The surface that this antibody covered on its target, a DUF3850 domain-containing protein from Bacillota, took in short helical stretches, neighbouring strands and several loops, with a mix of charged and hydrophobic side chains. Every structure and binding change described here was computed by a model, and none was measured.

The target sequence was: MISVKGDDFKMAEHTRHKLKIKEDFANAIITGDKNFEIRKNDRGFQRGDLIEFVVVDDKGVAHHHEIDEYIYKINYVMNGYGLKNGYVVFGIEDVFK

The antibody Fv started as: VH: QVQLVQSGAEVKKPGSSVKVSCKASGGTISNSPVSWVRQAPGQGLEWMGWIIPLLGKTNYAQKFQGRVIITADESSNTAYMELNSLKSEDTAVYYCAKKDYDDSSSGNYVPIEAFQIWGQGTMVTVSS VL: DIVLTQTPLSLPVSLGDQASISCRSSQSVVDYRGFNRVHWYLQKPGQSPKLLIYKAEYRASGVPDRFSGSGSGTDFTLKISRVEAEDLGVYFCSQSVVLSQKTFGAGTKLELK

In silico complex, binder last:
């Protein structure tokens, strides 16, 4: 238990993740056609965590994109069902909406 | 509706810095990005950058990269723009502006996503 | 960078005239959803800019219907069917398709002859 006292107990703070994404996927997220991500769960993605995306090209170089103004919140996390071991699917929603 | 109230006019010497404040009322500063836009006397509008206060994430126009610092303090419901190494050509009115993401007028289902909320402006004069 | 070129820079009118202001972008300002990310603002002397038209053609709340916007791709027009005294000031177009490079036109001053 990470709490030391009852009145010091806090709700766990949600992690903020900065994730690279390719432009086509970022475009789909902005349109609402895509509201999920499939990622290696190397960061412990949890419901309530915040996501900011950075669009990268095929060489991994970051460039500006409309998605830079958006923050997303993880609203659902699952694994299994044919996913490669260590991977999760998580749903996202726009924090500002 | 959110209203943005800015700090008062300032007179500065070249080489110094200015920090302009932008306080939100009738809503939170944190619910959408805050942009800064300036206007030199008799000239057009020039976008400087924005901050997403929730994460402290900033984005600056290339012209101002390295000279501008945009911050926000959620406890005081205030955003700030600091411009360093001032020159006479930095004499301008500085505005804060927000998009209204709580767009109840989107009954036509087209989000505005333009600067609908503006501060009153802060005149900064840089002179010897 | 996307450059917005407004013409004319000064537009003298008589009250009651029709006015037309052009904004031409150096590149397409159409976003992935198909919206033209061009907006029009009016700035009266001593005041902050006020949003008039967003996404090329949609009037902001409280804007009179004598204001209309049109265009697509790279060429955009703001029209005022009958100019009133309260319409005098400087009109700016802006684009928001590239968020880190938001830009404004140089402005068109609508003024009495």
């Amino acid at each position: 238990m990470i709490s030391v006292k009852g009145d010091d107990f806090k709700m766990a703070e949600h992690t903020r993740h900065k994730l690279k994404i390719k432009e086509d996927f970022a475009n789909a997220i902005i349109t609402g056609d895509k509201n999920f991500e499939i990622r290696k769960n190397d960061r412990g993605f949890q419901r309530g965590d915040l996501i900011e995306f950075v669009v990268v090209d095929d060489k991994g170089v970051a460039h500006h994109h409309e998605i830079d103004e958006y923050i997303y919140k993880i609203n659902y996390v699952m694994n299994g069902y044919g996913l490669k071991n260590g991977y999760v699917v998580f749903g996202i929603e726009d924090v500002f909406k | 509706q959110v209203q943005l109230v800015q700090s008062g006019a300032e007179v500065k010497k070249p080489g110094s810095s200015v920090k302009v404040s932008c306080k939100a009322s009738g809503g939170t500063i944190s619910n959408s990005p805050v942009s800064w836009v300036r206007q030199a006397p008799g000239q057009g509008l020039e976008w400087m950058g924005w901050i997403i206060p929730l994460l402290g994430k900033t984005n600056y126009a290339q012209k101002f990269q390295g000279r501008v610092i945009i911050t926000a303090d959620e406890s005081s419901n205030t955003a700030y723009m600091e411009l360093n190494s001032l020159k006479s050509e930095d004499t301008a009115v500085y505005y804060c502006a927000k998009k209204d993401y709580d767009d109840s007028s989107s009954g036509n289902y087209v989000p505005i996503e333009a600067f609908q909320i503006w501060g009153q402006g802060t005149m900064v004069t840089v002179s010897s | 960078d996307i450059v917005l070129t407004q013409t004319p820079l000064s537009l003298p009118v008589s009250l009651g005239d029709q006015a037309s202001i052009s904004c031409r972008s150096s590149q397409s300002v159409v976003d992935y959803r198909g919206f033209n990310r061009v907006h029009w603002y009016l700035q009266k002397p001593g005041q902050s800019p006020k949003l008039l038209i967003y996404k090329a053609e949609y009037r902001a709340s409280g804007v009179p219907d004598r204001f209309s916007g049109s265009g697509s791709g790279t060429d955009f027009t703001l029209k005022i069917s009958r100019v009133e005294a309260e319409d005098l000031g400087v009109y700016f177009c802006s684009q928001s398709v590239v968020l880190s490079q938001k830009t404004f036109g140089a402005g068109t001053k609508l003024e009495l002859k």

VH and VL mark the antibody's heavy- and light-chain residues, numbered sequentially along each chain. Each mutant was built on the best design up to that point, called the parent sequence.

The first mutant combined VH Asn31Tyr in CDR-H1 with VH Tyr101Phe in CDR-H3. The starting antibody could not be placed reliably on the target, so neither old residue had assignable contacts. In our computational screen, the pair was predicted to strengthen binding greatly, and it became the parent sequence. VH Tyr31 rested on target Val95, and VH Phe101 on target Tyr70 and Phe96. Together, the rings probably anchored the antibody on this hydrophobic patch.

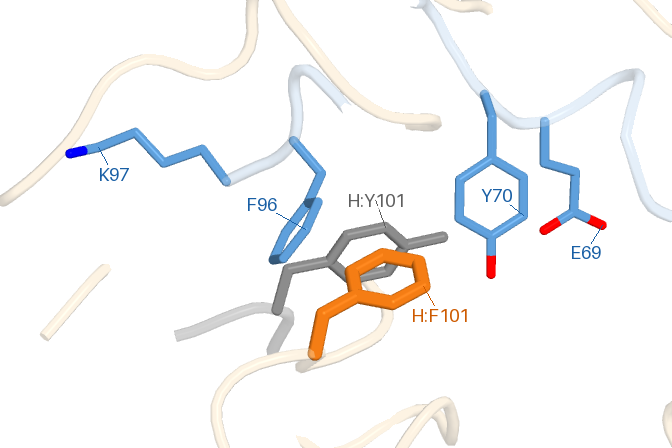
VH Tyr101Phe near target Tyr70 and Phe96, with the old side chain gray, the new one orange and target residues blue. Throughout, dashed lines are the polar contacts of just the one model drawn; a bond that most other predictions lack is treated as absent in the text.

Next came VH Thr28Ser, VH Tyr31Glu and VL Arg33Val. VH Thr28 had no stable contact and VH Tyr31 touched target Val95, while VL Arg33, in CDR-L1, lay against target Ile30 and Thr31 and formed a salt bridge with Glu66. Predicted engagement fell sharply relative to the parent sequence, and no reliable pose remained. Putting a charge on the hydrophobic patch and removing a salt bridge could both have contributed.

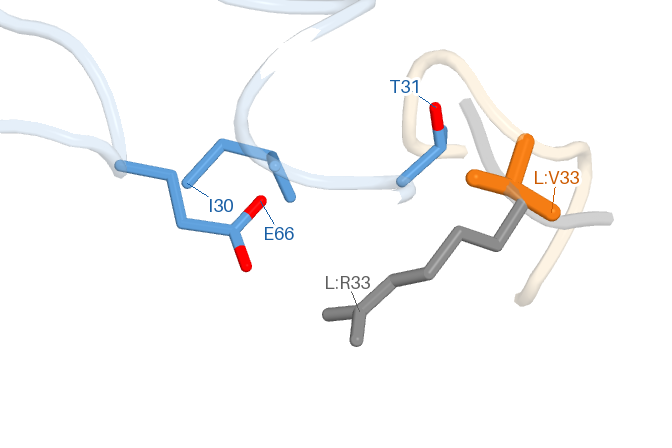
VL Arg33Val beside target Ile30, Thr31 and Glu66.

VH Tyr31Ile changed the Val95 contact again, alongside VH Leu55Val in CDR-H2, where the leucine touched target Glu52 and Ile71. Under this mutant, the modelled interaction was disfavoured. VH Ile31 reached target Val95 and Phe96, and VH Val55 met Arg16 and Ile71, but neighbouring VH Leu54 and Lys57 lost packing. The smaller side chains may have seated the loops less well.

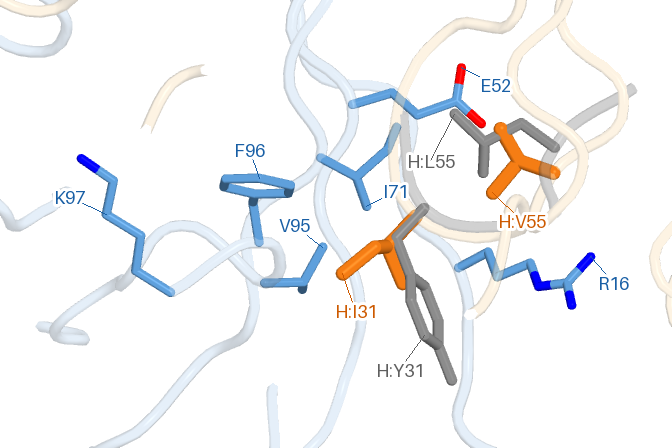
VH Leu55Val and Tyr31Ile with target Arg16, Glu52, Ile71, Val95 and Phe96.

VH Tyr31Phe and Leu55Arg revisited those positions, joined by VL Arg37Leu, which replaced another salt-bridge partner of target Glu66. The screen predicted much weaker binding, with no dependable placement. The lost charge pair is a plausible cause, although neither VH substitution can be cleared.

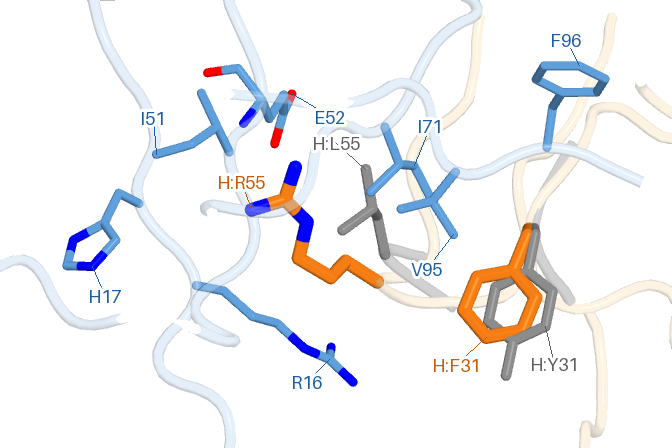
VH Leu55Arg and Tyr31Phe, overlaid on the parent pose, near target Arg16, Glu52, Ile71 and Val95.

Another mutant carried VH Asn59Lys, VL Tyr32Gly and VL Arg37Glu. The old residues respectively grazed target His64, leaned on Asn27 and paired with Glu66. Computed engagement dropped far below that of the parent sequence, and the pose became uncertain. Glycine offers no side chain for packing, and the charge reversal probably turned attraction to Glu66 into repulsion.

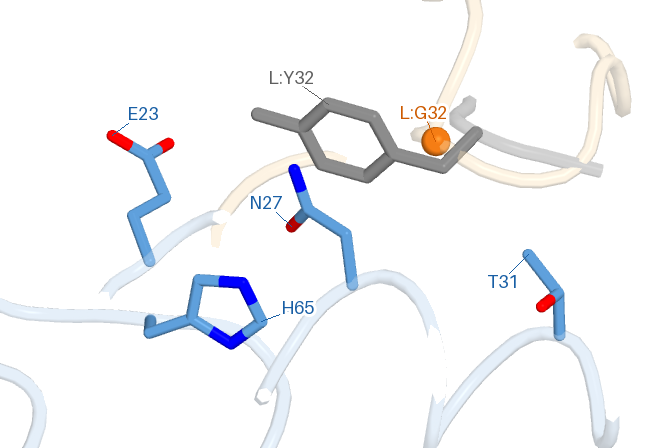
VL Tyr32Gly, overlaid on the parent pose, near target Asn27 and Thr31.

VH Lys57Tyr was paired with VL Ser100Tyr in CDR-L3. The lysine formed a salt bridge with target Glu52 and a hydrogen bond to the Asp68 backbone, while the serine touched His64. With both tyrosines, interaction was predicted to be strongly disfavoured, and the model found no convincing complex. Tyrosine could not replace the lysine's charge, and either ring may have crowded its site.

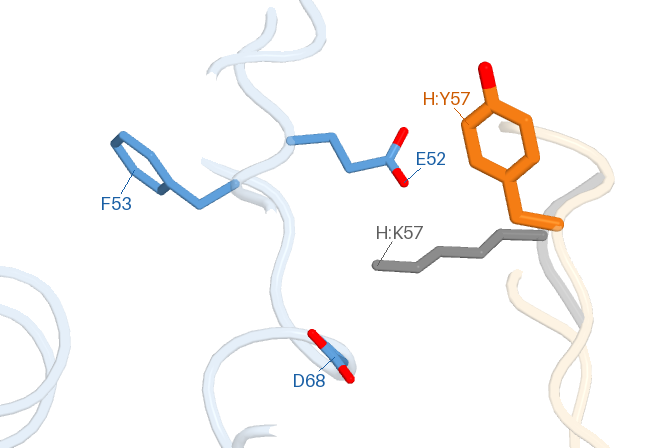
VH Lys57Tyr, overlaid on the parent pose, near target Glu52 and Asp68.

The same two positions then received VH Lys57Arg and VL Ser100Ile, with VH Gly27His at a site lacking steady contact. The trio was predicted to weaken binding. VH Arg57 kept the salt bridge and added a hydrogen bond to the target Phe53 backbone, but it also approached target Lys18, whose like charge may have offset the gain. VL Ile100 still touched target His64, and VH His27 brushed Phe96.

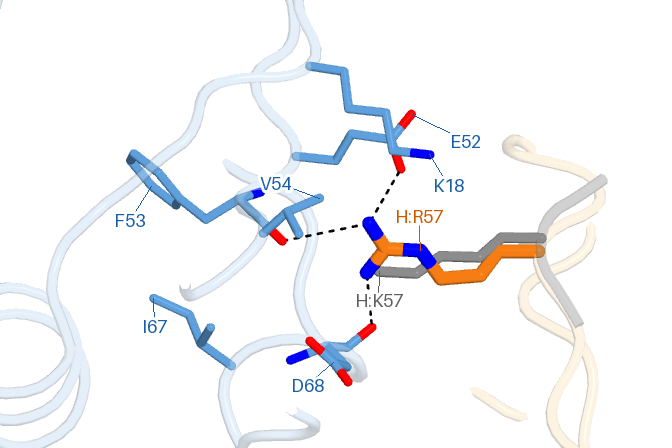
VH Lys57Arg among target Lys18, Glu52, Phe53 and Asp68.

VH Asn59Tyr and VL Tyr32Leu changed the residues that grazed target His64 and leaned on Asn27. Predicted engagement improved, making this the new parent sequence. VH Tyr59 packed against His64, and VL Leu32 reached target Ile30 as well as Asn27. Closer packing may explain the gain, though VH Glu113 also moved away from the like-charged target Glu66, and the light chain lost contacts with target Thr31 and His65.

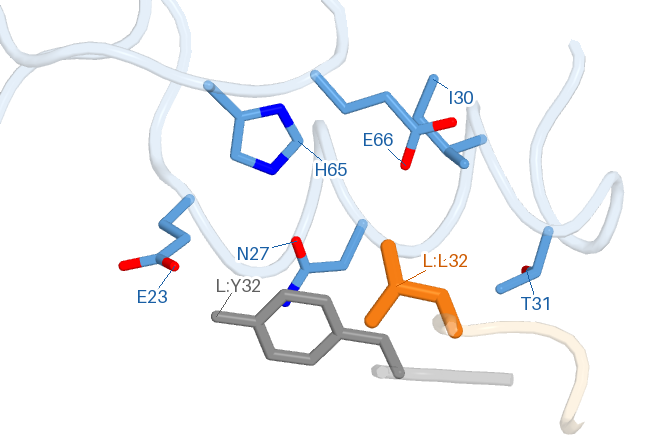
VL Tyr32Leu beside target Asn27 and Ile30.

VH Tyr31Val came with VH Leu54Ser. The tyrosine sat on target Val95, while the leucine packed against Arg16 and Ile71 and hydrogen-bonded to Arg16 through its backbone. Under this mutant, the computed interaction was heavily disfavoured and had no trustworthy pose. Shrinking both side chains probably removed too much hydrophobic contact.

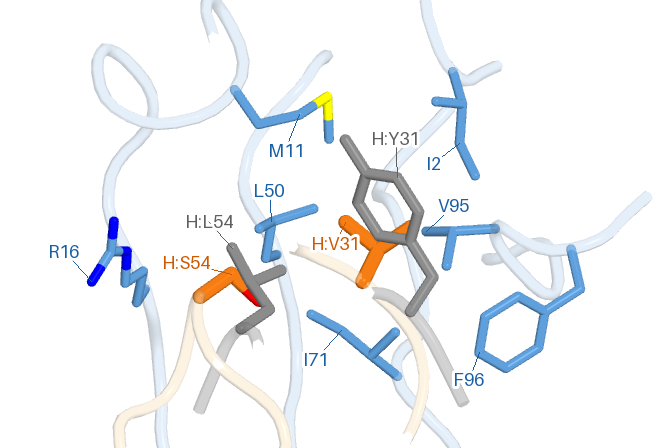
VH Tyr31Val and Leu54Ser near target Arg16, Ile71 and Val95.

VH Tyr31Met and Leu54Gln put longer side chains at those same contacts. The screen predicted a large loss of binding. The antibody shifted: VH Gln54 touched target Met11 and Ile71 and kept the backbone bond, but VH Met31 only skimmed Phe96. New hydrogen bonds elsewhere apparently could not compensate for a looser hold on the hydrophobic patch.

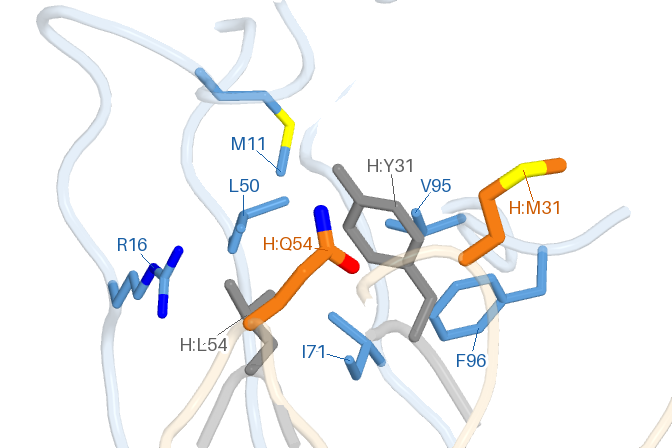
VH Leu54Gln and Tyr31Met with target Met11, Arg16, Ile71 and Phe96.

VH Ile52Leu altered a residue lying on target Glu69 and Ile71, while VL Leu32Tyr restored the original residue where leucine touched Asn27 and Ile30. Modelled engagement was reduced relative to the parent sequence. VH Leu52 kept only Ile71, VL Tyr32 kept only Asn27, and VH Glu113 approached target Glu66 again. Thinner packing at either site could account for the decline.

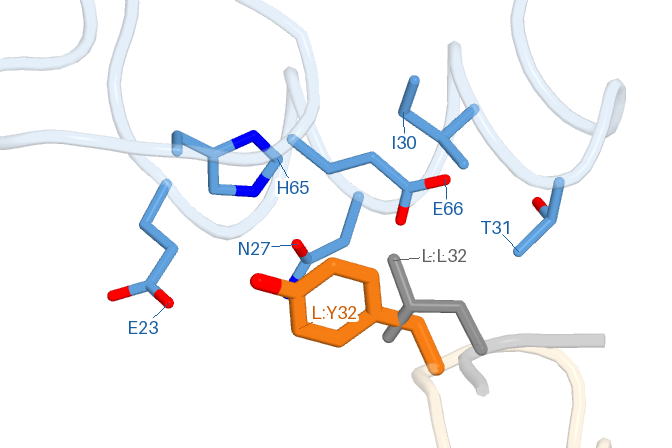
VL Leu32Tyr beside target Asn27 and Ile30.

Three VH substitutions followed: Pro33Asp, Lys57Met and Tyr59Gly. The proline rested on target Glu69, the lysine now formed salt bridges with both Glu52 and Asp68, and the tyrosine covered His64. Interaction was predicted to be far less favourable, with no credible pose. Adding an acid and removing a base probably suited this acidic surface poorly, and the ring on His64 was gone too.

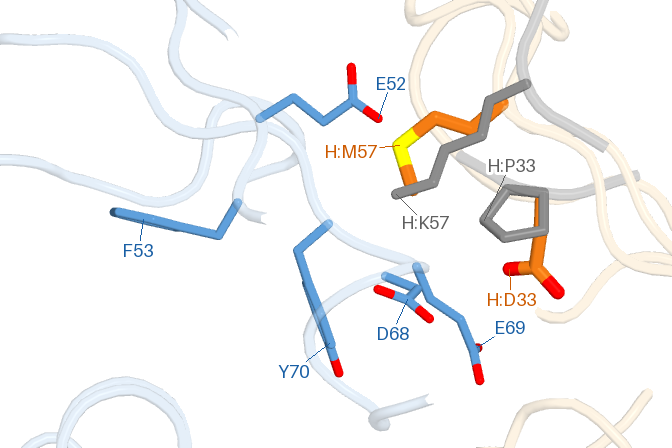
VH Lys57Met and Pro33Asp, overlaid on the parent pose, near target Glu52, Asp68 and Glu69.

VH Ile52Phe, Leu55Lys and Asp102Tyr were tried together. The isoleucine touched target Glu69 and Ile71, the leucine touched Glu52 and Ile71, and the aspartate had no regular partner. The combination was predicted to strengthen binding and became the parent sequence. In a shifted pose, VH Phe52 spanned target Glu69, Tyr70 and Ile71. VH Lys55 lay against target Glu52 and hydrogen-bonded to the Asp68 and Tyr70 backbones, while VH Lys57 gave up its Glu52 salt bridge and backbone bond. VH Tyr102 made no steady contact. The broader ring and the new lysine's bonds may have helped, but no substitution was tested alone.

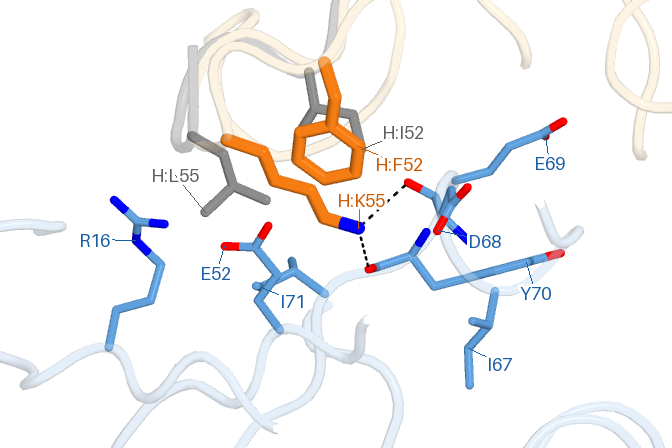
VH Leu55Lys and Ile52Phe with target Glu52, Asp68, Glu69, Tyr70 and Ile71.

VH Gly26Asp and Ser30Gly changed two CDR-H1 residues without stable target contacts. Predicted engagement fell steeply. Neither new residue gained a partner, but VH Trp50 lost its packing on target Glu69, and VL Asp31 drew near target Glu66. Direct contacts do not explain the result, though moving a glycine may have reshaped the loop.

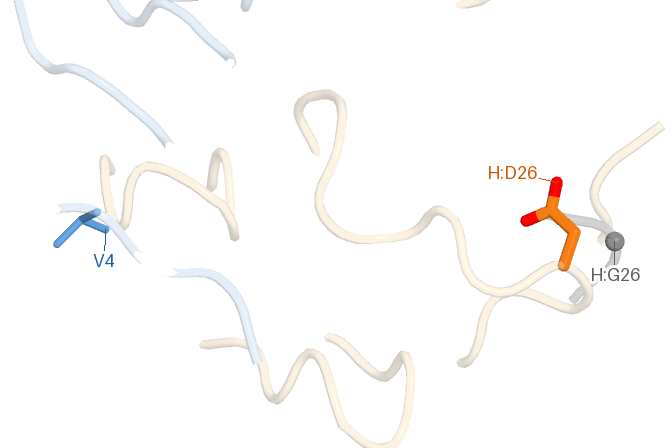
VH Gly26Asp with target Val4.

VH Phe52Tyr added a hydroxyl to the ring over target Glu69, Tyr70 and Ile71. Its companion, VH Glu113Pro, replaced a CDR-H3 residue that hydrogen-bonded to Tyr70 while sitting near the like charges of Glu66 and Glu69. Under this mutant, the modelled interaction was strongly disfavoured. VH Tyr52 kept the ring's contacts, VH Pro113 held none, and VH Trp50 slipped off Glu69. The lost hydrogen bond or a distorted loop may have outweighed any relief from repulsion.

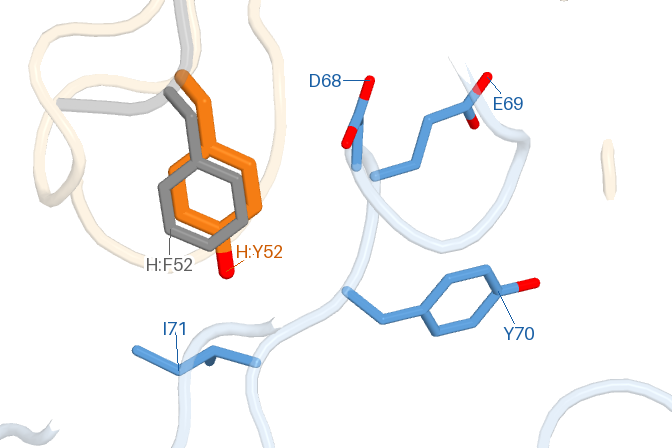
VH Phe52Tyr against target Glu69, Tyr70 and Ile71.

VH Thr28Leu, at a position without steady contact, accompanied VH Trp50Met, where the tryptophan lay across target Asp68 and Glu69. The screen predicted much weaker binding and gave no reliable pose. A flexible methionine was probably a poor stand-in for the broad, rigid ring.

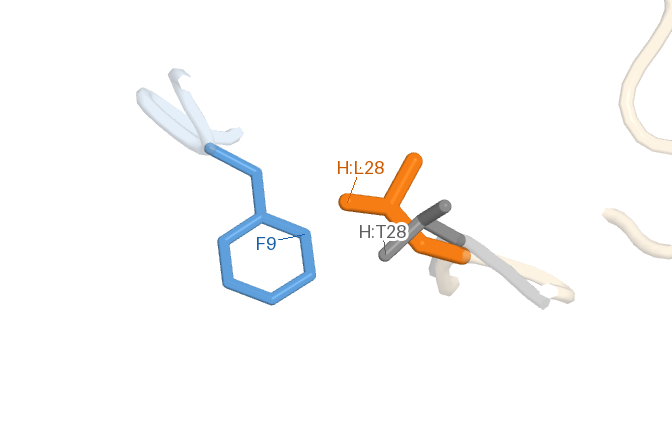
VH Thr28Leu, overlaid on the parent pose, near target Phe9.

VH Gly27Ser, Pro33His and Tyr109Ser replaced residues that respectively brushed target Asp7, rested on Glu69 and packed against Lys97. Computed engagement was far below that of the parent sequence. VH His33 hydrogen-bonded to the Glu69 backbone, but neither serine held a contact. The pose moved, drawing VH Trp50 and Lys57 off target Asp68 and VH Phe52 off Ile71, which probably cost more than the new bond supplied.

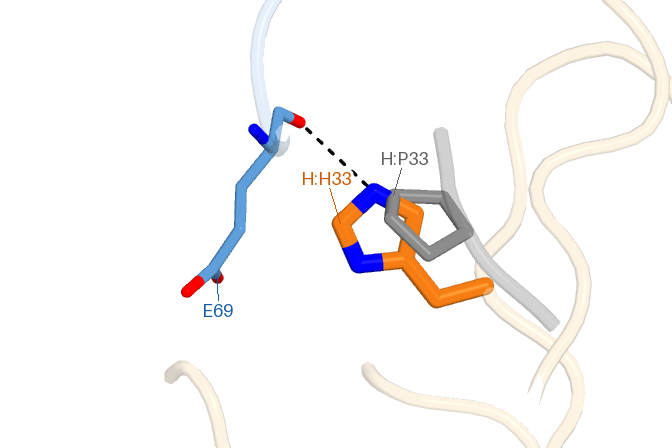
VH Pro33His beside target Glu69.

The best design overall carried VH Asn31Tyr, Ile52Phe, Leu55Lys, Asn59Tyr, Tyr101Phe and Asp102Tyr, plus VL Tyr32Leu. It had a confidently modelled interface and was predicted to bind far better than the starting antibody.

Its sequence was: VH: QVQLVQSGAEVKKPGSSVKVSCKASGGTISYSPVSWVRQAPGQGLEWMGWIFPLKGKTYYAQKFQGRVIITADESSNTAYMELNSLKSEDTAVYYCAKKDFYDSSSGNYVPIEAFQIWGQGTMVTVSS VL: DIVLTQTPLSLPVSLGDQASISCRSSQSVVDLRGFNRVHWYLQKPGQSPKLLIYKAEYRASGVPDRFSGSGSGTDFTLKISRVEAEDLGVYFCSQSVVLSQKTFGAGTKLELK

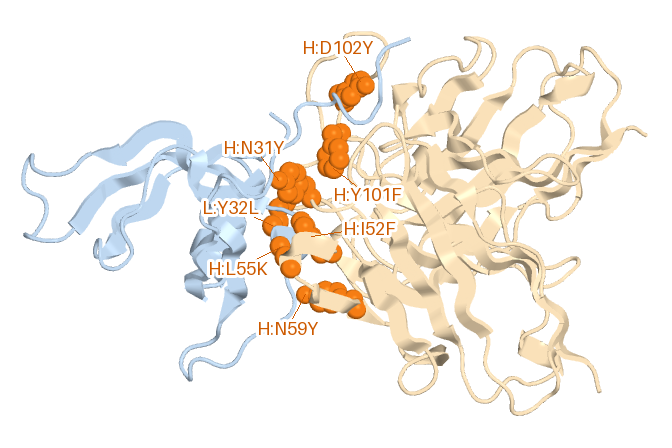
The final complex, with the target pale blue, the antibody pale orange and side chains that differ from the start as orange spheres.

For this target, the predictions favoured large hydrophobic side chains on the patch formed by Phe9, Met11, Ile71, Val95 and Phe96, supplied by VH Tyr31, Leu54 and Phe101. They also favoured rings along target His64 and Asp68 to Ile71, from VH Tyr59, Trp50 and Phe52, and a leucine at VL 32 against target Ile30. The acidic stretch was best met by positive charge: VL Arg33 and Arg37 for Glu66, VH Lys57 for Asp68, and VH Lys99 and VL Lys102 for Glu69, with VH Lys55 bonding to the nearby target backbone.

The predictions argued against removing those charges, adding acids opposite the acidic stretch, trimming the hydrophobic anchors, or assuming that CDR-H1 positions without contacts are free to change. Because every mutant carried several substitutions, these preferences are inferences from combinations.